User: The target is a RelE/ParE family toxin from Turicimonas muris. The site spans an exposed strand and the neighbouring helices, and the binder is a nanobody.

Target sequence: MKYTVIVSEEALEDIQAVFHYISDKECLPATARRWVDSLETAVNALNYQPYRYPQYEIQIPGVSSLRKLVVGKYLVLYTVDDSKQLVSVFRVISSRRDIASLLDGELSESR

Starting nanobody: EVQLVESGGGLVEAGGSLRLSCVASGLTISNYNMAWFRQVPGQEREFVSHIFWLAGSTYYADSVKGRFTISRDNAKNAMYLQMNELKPDDTAVYYCAAKPRRVYNRPDPDAYEFWGQGTQVTVSS

Folding the sequences together gives this model.
Amino acid sequence: MKYTVIVSEEALEDIQAVFHYISDKECLPATARRWVDSLETAVNALNYQPYRYPQYEIQIPGVSSLRKLVVGKYLVLYTVDDSKQLVSVFRVISSRRDIASLLDGELSESR
Amino acid sequence: EVQLVESGGGLVEAGGSLRLSCVASGLTISNYNMAWFRQVPGQEREFVSHIFWLAGSTYYADSVKGRFTISRDNAKNAMYLQMNELKPDDTAVYYCAAKPRRVYNRPDPDAYEFWGQGTQVTVSS
């Protein structure tokens, strides 16, 4: 009935990078806190009906179909495995830029 | 080696309050998703409350919402459970637990790597 929700190490690093970007570089710590609260709430809620969000447009070789959940200016990209009742958060990326170019092995290098 | 040590349990009359503490060593609590569970003998451990690793967002079981408050103090490496308006049904051994920060919504006890020894809370009518 409900799914287990896990977040990859890469996605955890993405979340931290976004938090620090908003908090430190944009000097908006209250906004960064609200974003993380919204993200954690939304990711936690993926345990229920994880197919309710649309599929992500771009296919990544070697990765199952991704779905996208919007939190502020960012997309949470995740997969659903019905056989394991598992939702896996793959990455957290800006909705504005670098969506297609960020998805292969090069994604880990530009930040 | 990781240790989680609970304290603050005891006997209290219904309607009273207690504050539980969990002090961690061997891990940094802000890198873990931390939780309180409780257990009555002969029953499975029941989820009580959870605090997320990064910003400390909180989540509560319905049976304790509005009465219990989870918090943490990263400088002291400690987590707390303020329990108000206690009822006889809150009588249990309370455990603090830590799970990897990657596990977001799994209140299942099997997801938790580290557990404290427990502290007894007894609420008399």
């Amino acid at each position: 009935m409900k799914y287990t929700v896990i977040v990859s190490e890469e996605a955890l690093e993405d979340i931290q990078a976004v938090f620090h970007y908003i908090s430190d570089k944009e000097c908006l710590p209250a906004t960064a806190r609200r974003w993380v609260d919204s993200l954690e709430t939304a990711v936690n809620a993926l345990n229920y009906q994880p197919y309710r969000y649309p599929q992500y447009e771009i296919q990544i070789p070697g990765v199952s179909s991704l779905r996208k959940l919007v939190v502020g200016k960012y997309l949470v990209l995740y997969t659903v495995d019905d056989s394991k009742q598992l939702v896996s958060v793959f990455r957290v990326i800006s909705s504005r830029r670098d969506i297609a170019s960020l998805l292969d092995g090069e994604l880990s290098e530009s930040r | 080696e990781v240790q989680l040590v609970e304290s603050g349990g005891g006997l209290v009359e219904a309607g009273g309050s207690l504050r539980l503490s969990c002090v961690a060593s061997g891990l940094t609590i802000s890198n873990y998703n931390m939780a309180w569970f409780r257990q009555v003998p002969g029953q499975e451990r029941e989820f009580v409350s959870h605090i997320f690793w990064l910003a400390g967002s909180t989540y509560y079981a319905d049976s304790v919402k509005g009465r219990f408050t989870i918090s943490r103090d990263n400088a002291k490496n400690a987590m707390y459970l303020q329990m108000n308006e206690l009822k006889p049904d809150d009588t249990a051994v309370y455990y603090c637990a830590a799970k990897p920060r990657r596990v977001y919504n799994r209140p299942d006890p099997d997801a938790y790597e580290f557990w404290g020894q427990g502290t007894q809370v007894t609420v008399s009518s």

How do they meet?

Model: The nanobody's CDR2 rests against the helices, while CDR3 pairs with the strand. All structures and binding effects here come from computation, not experiment. Numbering is sequential along each chain, and every replacement is in the nanobody.

User: The first round combines Trp53Glu, Arg101Pro and Tyr104Phe. What happens?

Model: Predicted binding is much weaker, with no reliable pose. Originally, Trp53 in CDR2 touches the target's Leu12 and Gln16. In CDR3, Arg101 forms a salt bridge with target Glu9 and touches Leu12, while Tyr104 lies against target Val5, Val7, Glu40 and Val43. No single replacement can be blamed.

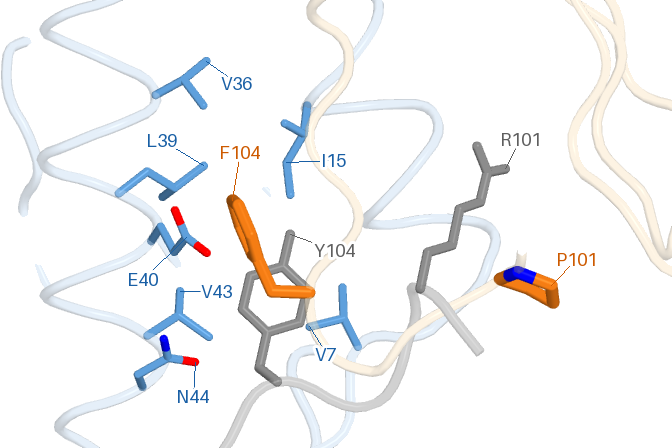
Tyr104Phe and Arg101Pro near target Val7, Glu40 and Val43, with old side chains gray, new ones orange and target residues blue. Each close-up shows one of several predicted models, with close polar atoms joined by dashes; the text goes by what most predictions agree on, which may be fewer bonds.

User: What about Arg101His?

Model: It scores far below the running best, still the starting design, and its placement is uncertain. Histidine is shorter and mostly neutral, so it probably cannot keep the salt bridge to target Glu9.

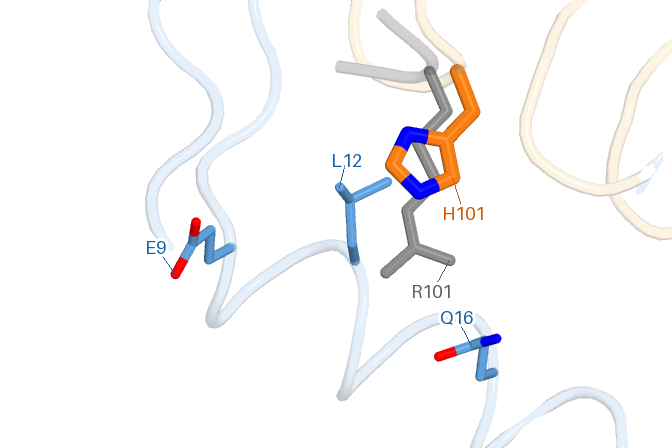
Arg101His with target Glu9, Leu12 and Gln16.

User: And Ser57Leu in CDR2?

Model: It is predicted to destabilize the complex greatly, leaving no trustworthy pose. Ser57 hydrogen-bonds to the target's Asp37 and Glu40. Leucine lacks the hydroxyl and would likely push a greasy group against those acids.

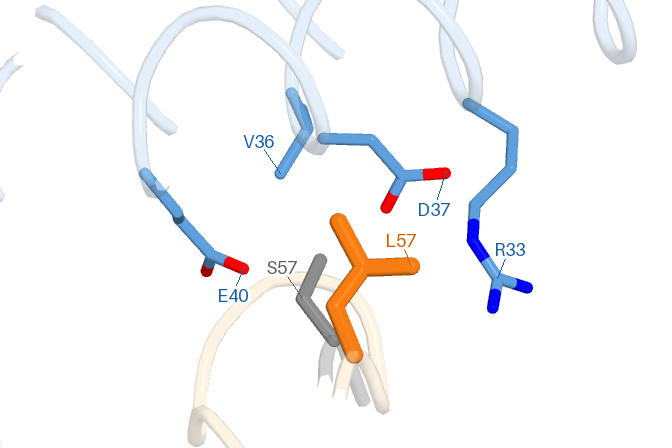
Ser57Leu overlaid on the earlier pose, beside target Asp37 and Glu40.

User: How do Leu54Tyr, Tyr104Val and Arg106Lys fare together?

Model: This variant is predicted to bind far more weakly, in no clear orientation. Leu54 normally touches target Val36, and Arg106 target Thr4. Valine would cover less of the patch beneath Tyr104, though that is only one possible cause.

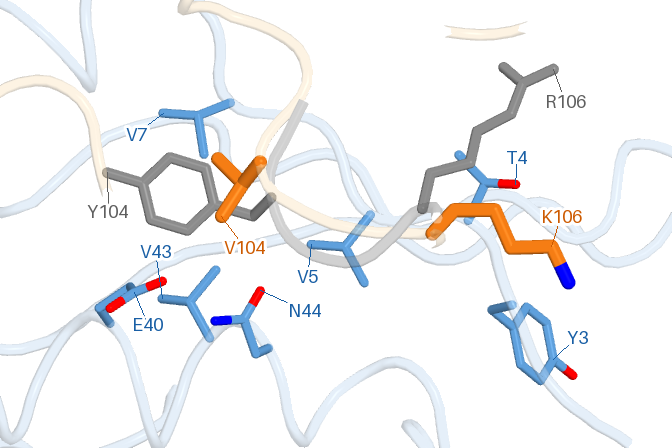
Tyr104Val and Arg106Lys near target Thr4, Val5, Val7 and Val43.

User: What comes of Phe52Asn, Ala55Gly and Arg101Val?

Model: They are predicted to diminish binding sharply, and the pose is unresolved. Phe52 starts against the target's Glu40 and Asn44, while Ala55 touches Val36 and hydrogen-bonds through its backbone to Arg33. Reduced packing, a looser loop or the missing Arg101 charge could each contribute.

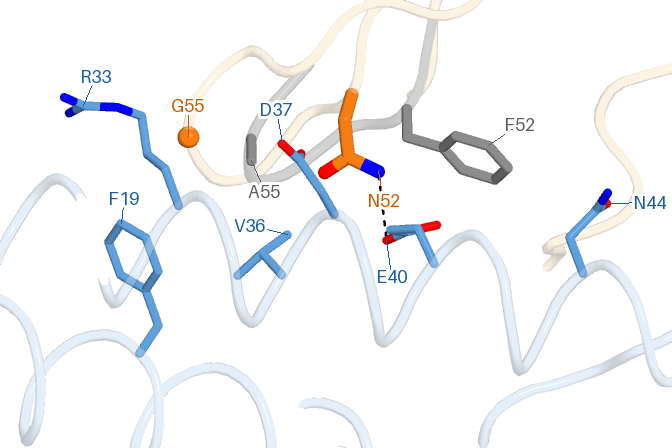
Ala55Gly and Phe52Asn near target Arg33, Val36, Glu40 and Asn44.

User: Suppose the round is Leu54Pro, Ala55Gly and Arg101Pro.

Model: The design scores far below the running best, without a dependable pose. Proline beside glycine may reshape the CDR2 turn that meets target Arg33 and Val36, but the simultaneous CDR3 change clouds the cause.

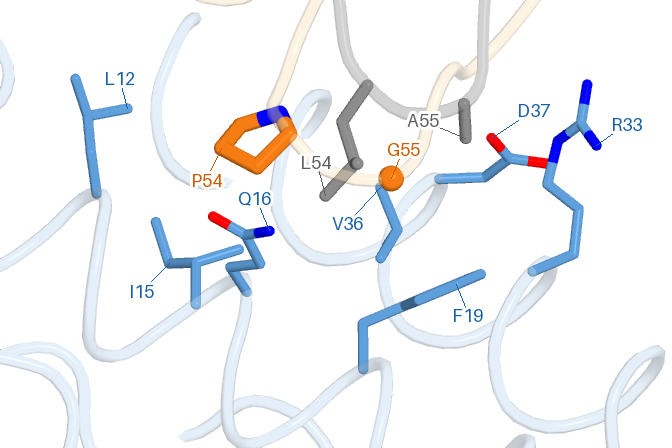
Leu54Pro and Ala55Gly near target Phe19, Arg33 and Val36.

User: And Leu54Tyr, Ala55Leu and Ser57Tyr?

Model: Predicted binding is again much weaker, and the docking is unclear. All three enlarge side chains facing the target helix that carries Val36 and Asp37, so crowding is plausible.

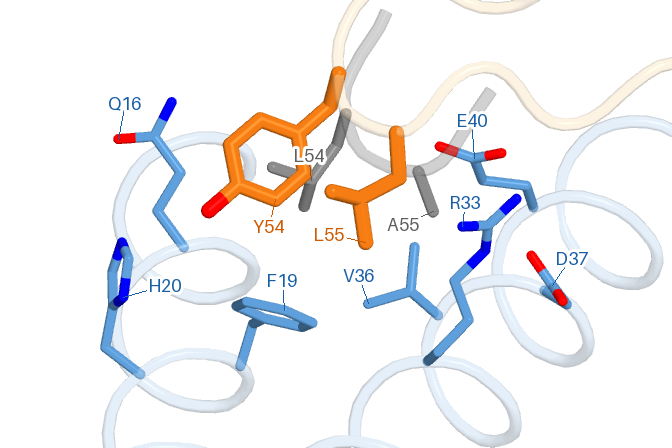
Ala55Leu and Leu54Tyr near target Phe19, Arg33 and Val36.

User: What does Leu54Ala do alone?

Model: It is predicted to destabilize the complex severely, with no convincing pose. Alanine probably falls short of target Val36, suggesting that leucine's hydrophobic bulk helps anchor CDR2.

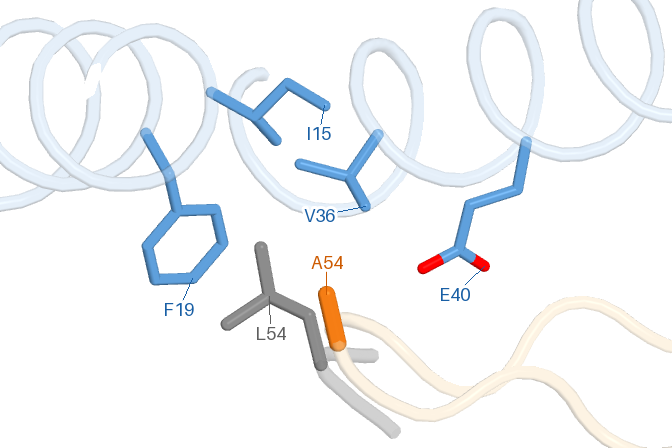
Leu54Ala with target Ile15, Phe19 and Val36.

User: How about Ser57Tyr, Arg101Ser and Asn105His?

Model: Together they score far below the running best, and placement is uncertain. Asn105 in CDR3 originally hydrogen-bonds to the backbone of target Tyr3, Val5 and Asn44. Histidine may not fit that geometry, but the other replacements also alter polar contacts.

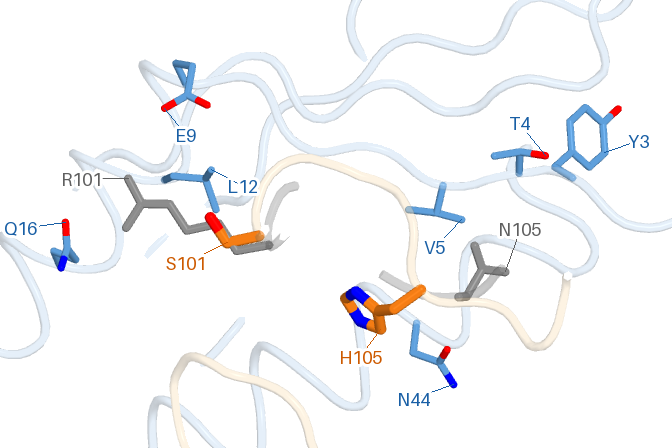
Asn105His and Arg101Ser overlaid on the earlier pose, near target Tyr3, Val5, Glu9 and Asn44.

User: And Ala55Leu by itself?

Model: Predicted binding is weaker, and no reliable pose emerges. Alanine sits close to target Arg33 and Val36, where a larger side chain may lack room.

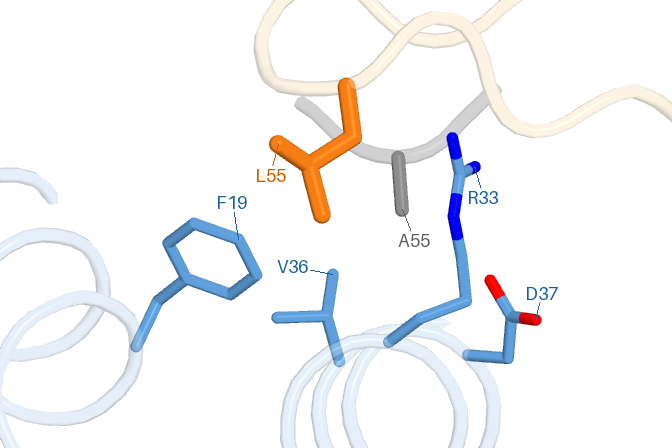
Ala55Leu with target Phe19, Arg33 and Val36.

User: What happens with Leu54Ile?

Model: It is predicted to diminish binding, so the starting design remains the running best. Isoleucine touches the target's Ile15, Gln16 and Phe19 instead of Val36, and Asn105 stops packing against target Val5. Branching nearer the backbone may shift the loop, though the contacts do not clearly explain the drop.

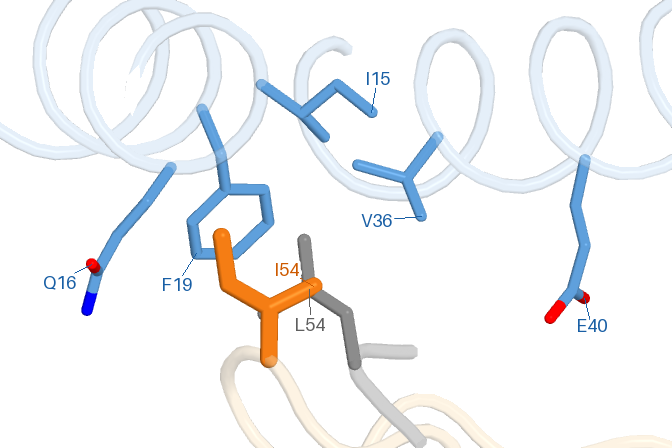
Leu54Ile with target Ile15, Gln16, Phe19 and Val36.

User: And Tyr104Phe alone?

Model: It is predicted to boost binding greatly and becomes the running best. Phenylalanine keeps tyrosine's backbone hydrogen bond to target Val5 and its packing against Val5, Val7, Glu40 and Val43. Nearby, nanobody Arg102 and Val103 gain contact with target Ile6, and Arg106 with target Asn44, although Asn105 loses its Val5 packing. The largely hydrophobic patch probably suits a ring without a hydroxyl to bury.

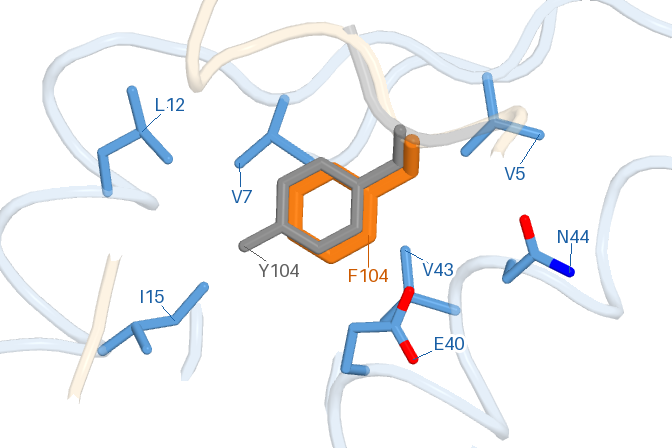
Tyr104Phe with target Val5, Val7, Glu40 and Val43.

User: From that design, what do Phe52Tyr, Phe104Ser and Asp108Glu do?

Model: The variant is predicted to bind much more weakly, with its pose in doubt. In the running best, Phe52 touches target Val36 and Glu40, while Asp108 has no steady target contact. Losing the Phe104 ring is a likely cause, but it is not isolated.

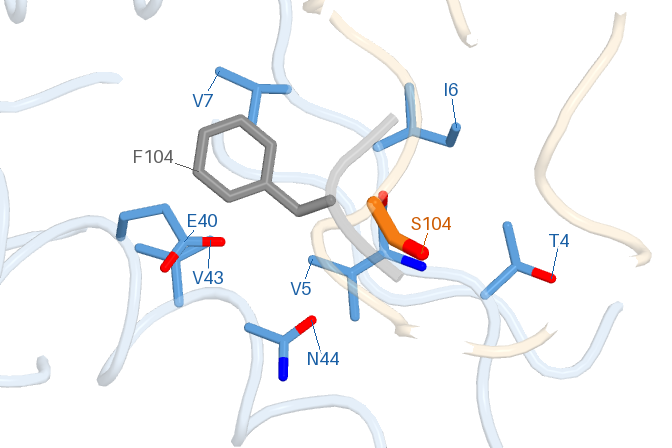
Phe104Ser overlaid on the earlier pose, near target Val5, Val7 and Val43.

User: What about Arg101Pro as the only replacement?

Model: It scores below the running best. The salt bridge to target Glu9 disappears, and proline only grazes Leu12. Arg102 and Val103 also lose target Ile6, and Arg106 loses a hydrogen bond to target Thr41, suggesting that CDR3 sits less snugly.

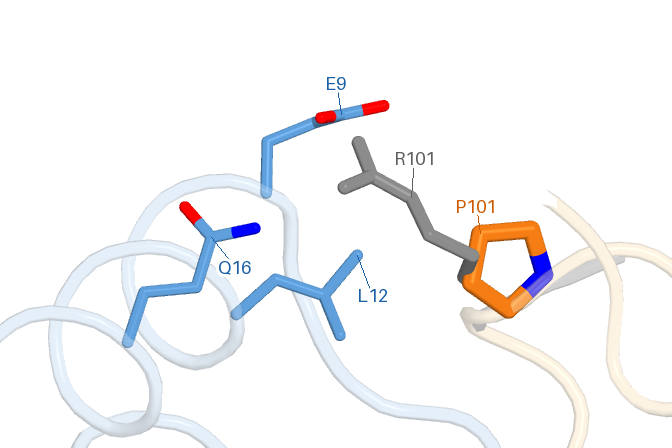
Arg101Pro with target Glu9, Leu12 and Gln16.

User: And Arg101Tyr?

Model: Predicted binding is much weaker. Tyrosine rests on target Leu12, but the Glu9 salt bridge goes, as do the Ile6 contacts of Arg102 and Val103. The ring apparently cannot compensate.

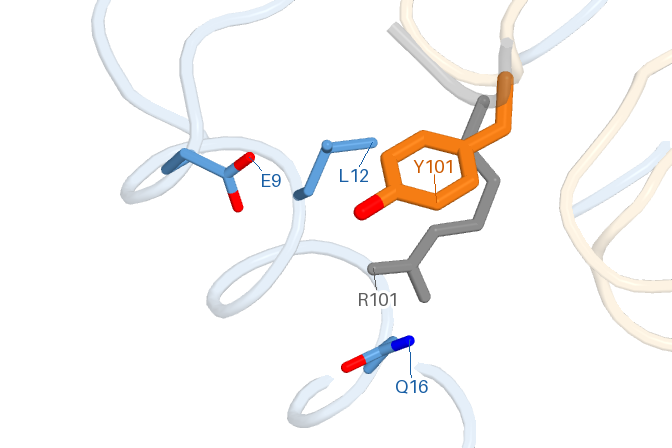
Arg101Tyr with target Glu9, Leu12 and Gln16.

User: How does Val103Pro fare?

Model: It is predicted to destabilize the complex greatly, with no credible pose. Val103 touches target Ile6 and lies between Arg102 and Phe104, whose backbones bond to target Val7 and Val5. Proline may distort that strand pairing.

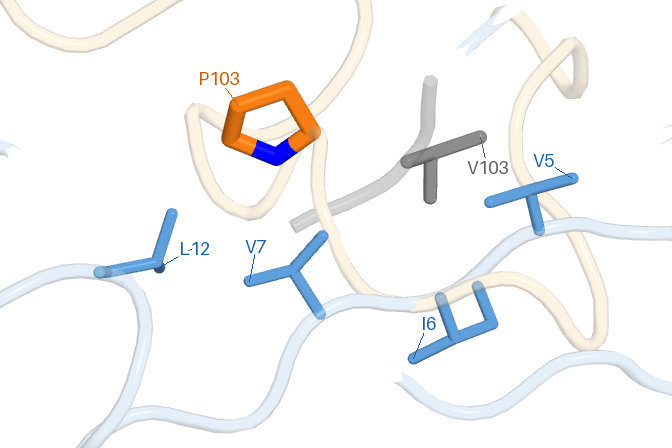
Val103Pro overlaid on the earlier pose, beside target Val5, Ile6 and Val7.

User: What about Lys99Met, Pro100Asp and Arg101Pro together?

Model: This variant is predicted to bind more tightly and becomes the running best, retaining Phe104. CDR3 positions 99 and 100 make no steady target contact before or after. Pro101 gives up arginine's salt bridge but now sits against target Leu12, and Asn105 gains a backbone hydrogen bond to target Asn44. Arg102 loses its Ile6 contact, and Arg106 its Thr41 bond.

Since Arg101Pro alone scores below the same parent, one or both neighbouring replacements matter, perhaps by reshaping the loop around the proline.

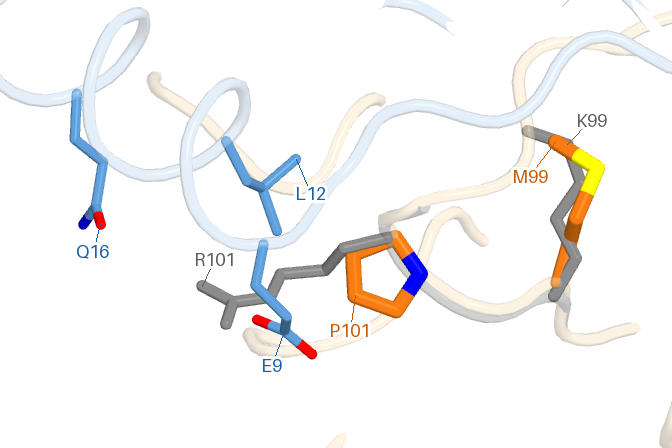
Arg101Pro and Lys99Met, with target Glu9, Leu12 and Gln16.

User: And Phe52Gly, Trp53Met and Ser57Val on that background?

Model: They are predicted to diminish binding heavily, leaving the pose undetermined. They remove the rings covering target Val36, Glu40, Leu12 and Gln16, plus the hydroxyl bonded to Asp37. Their separate effects are unknown.

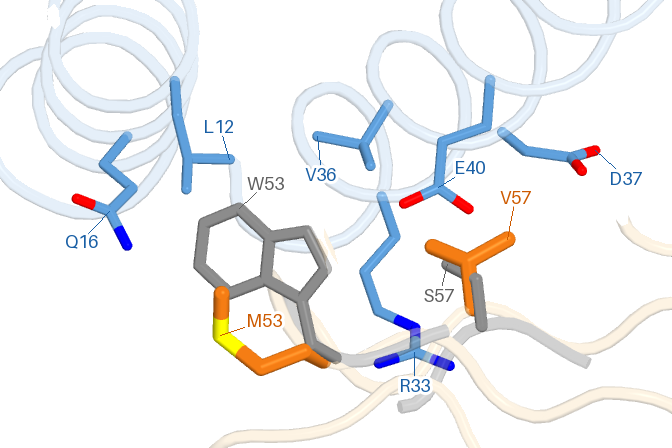
Ser57Val and Trp53Met near target Leu12, Gln16 and Asp37.

User: Which design is best overall?

Model: The one carrying Lys99Met, Pro100Asp, Arg101Pro and Tyr104Phe. Its predicted binding is much stronger than the start's, and its interface is confidently modelled.

Final nanobody: EVQLVESGGGLVEAGGSLRLSCVASGLTISNYNMAWFRQVPGQEREFVSHIFWLAGSTYYADSVKGRFTISRDNAKNAMYLQMNELKPDDTAVYYCAAMDPRVFNRPDPDAYEFWGQGTQVTVSS

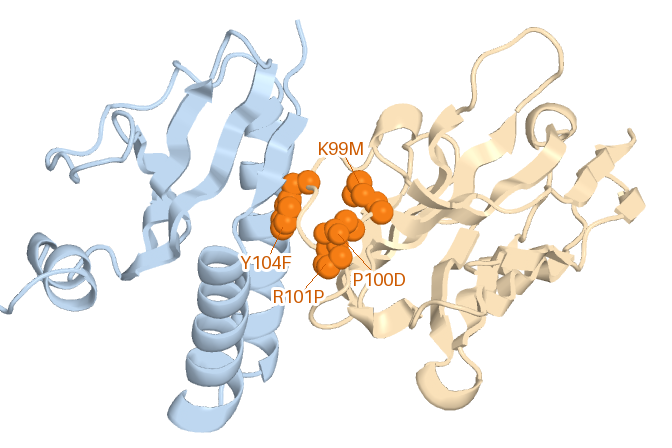
The final complex, with the target pale blue, the nanobody pale orange and side chains that differ from the start as orange spheres.

User: What does this target want from a binder?

Model: The predictions favor a CDR3 that pairs with the target's strand through the backbones of Arg102 and Phe104. Position 104 suits an aromatic ring without a hydroxyl, over target Val5, Val7 and Val43. Val103 covers target Ile6, and Asn105 bonds to the backbone of Tyr3 and Val5. In the final model, Arg102 and Arg106 supply positive charges for target Glu9 and Glu40. Position 101 favors arginine, or proline when accompanied by Met99 and Asp100.

In CDR2, the favored design keeps the rings of Phe52 and Trp53 against the helices, though neither is tested alone. Leucine suits position 54, among target Ile15, Phe19 and Val36, with a small alanine at 55 and a serine hydroxyl at 57 for target Asp37.

The predictions argue against shrinking Leu54 or swapping it for isoleucine, adding bulk at 55 or 57, putting proline at 103, and replacing Arg101 on its own.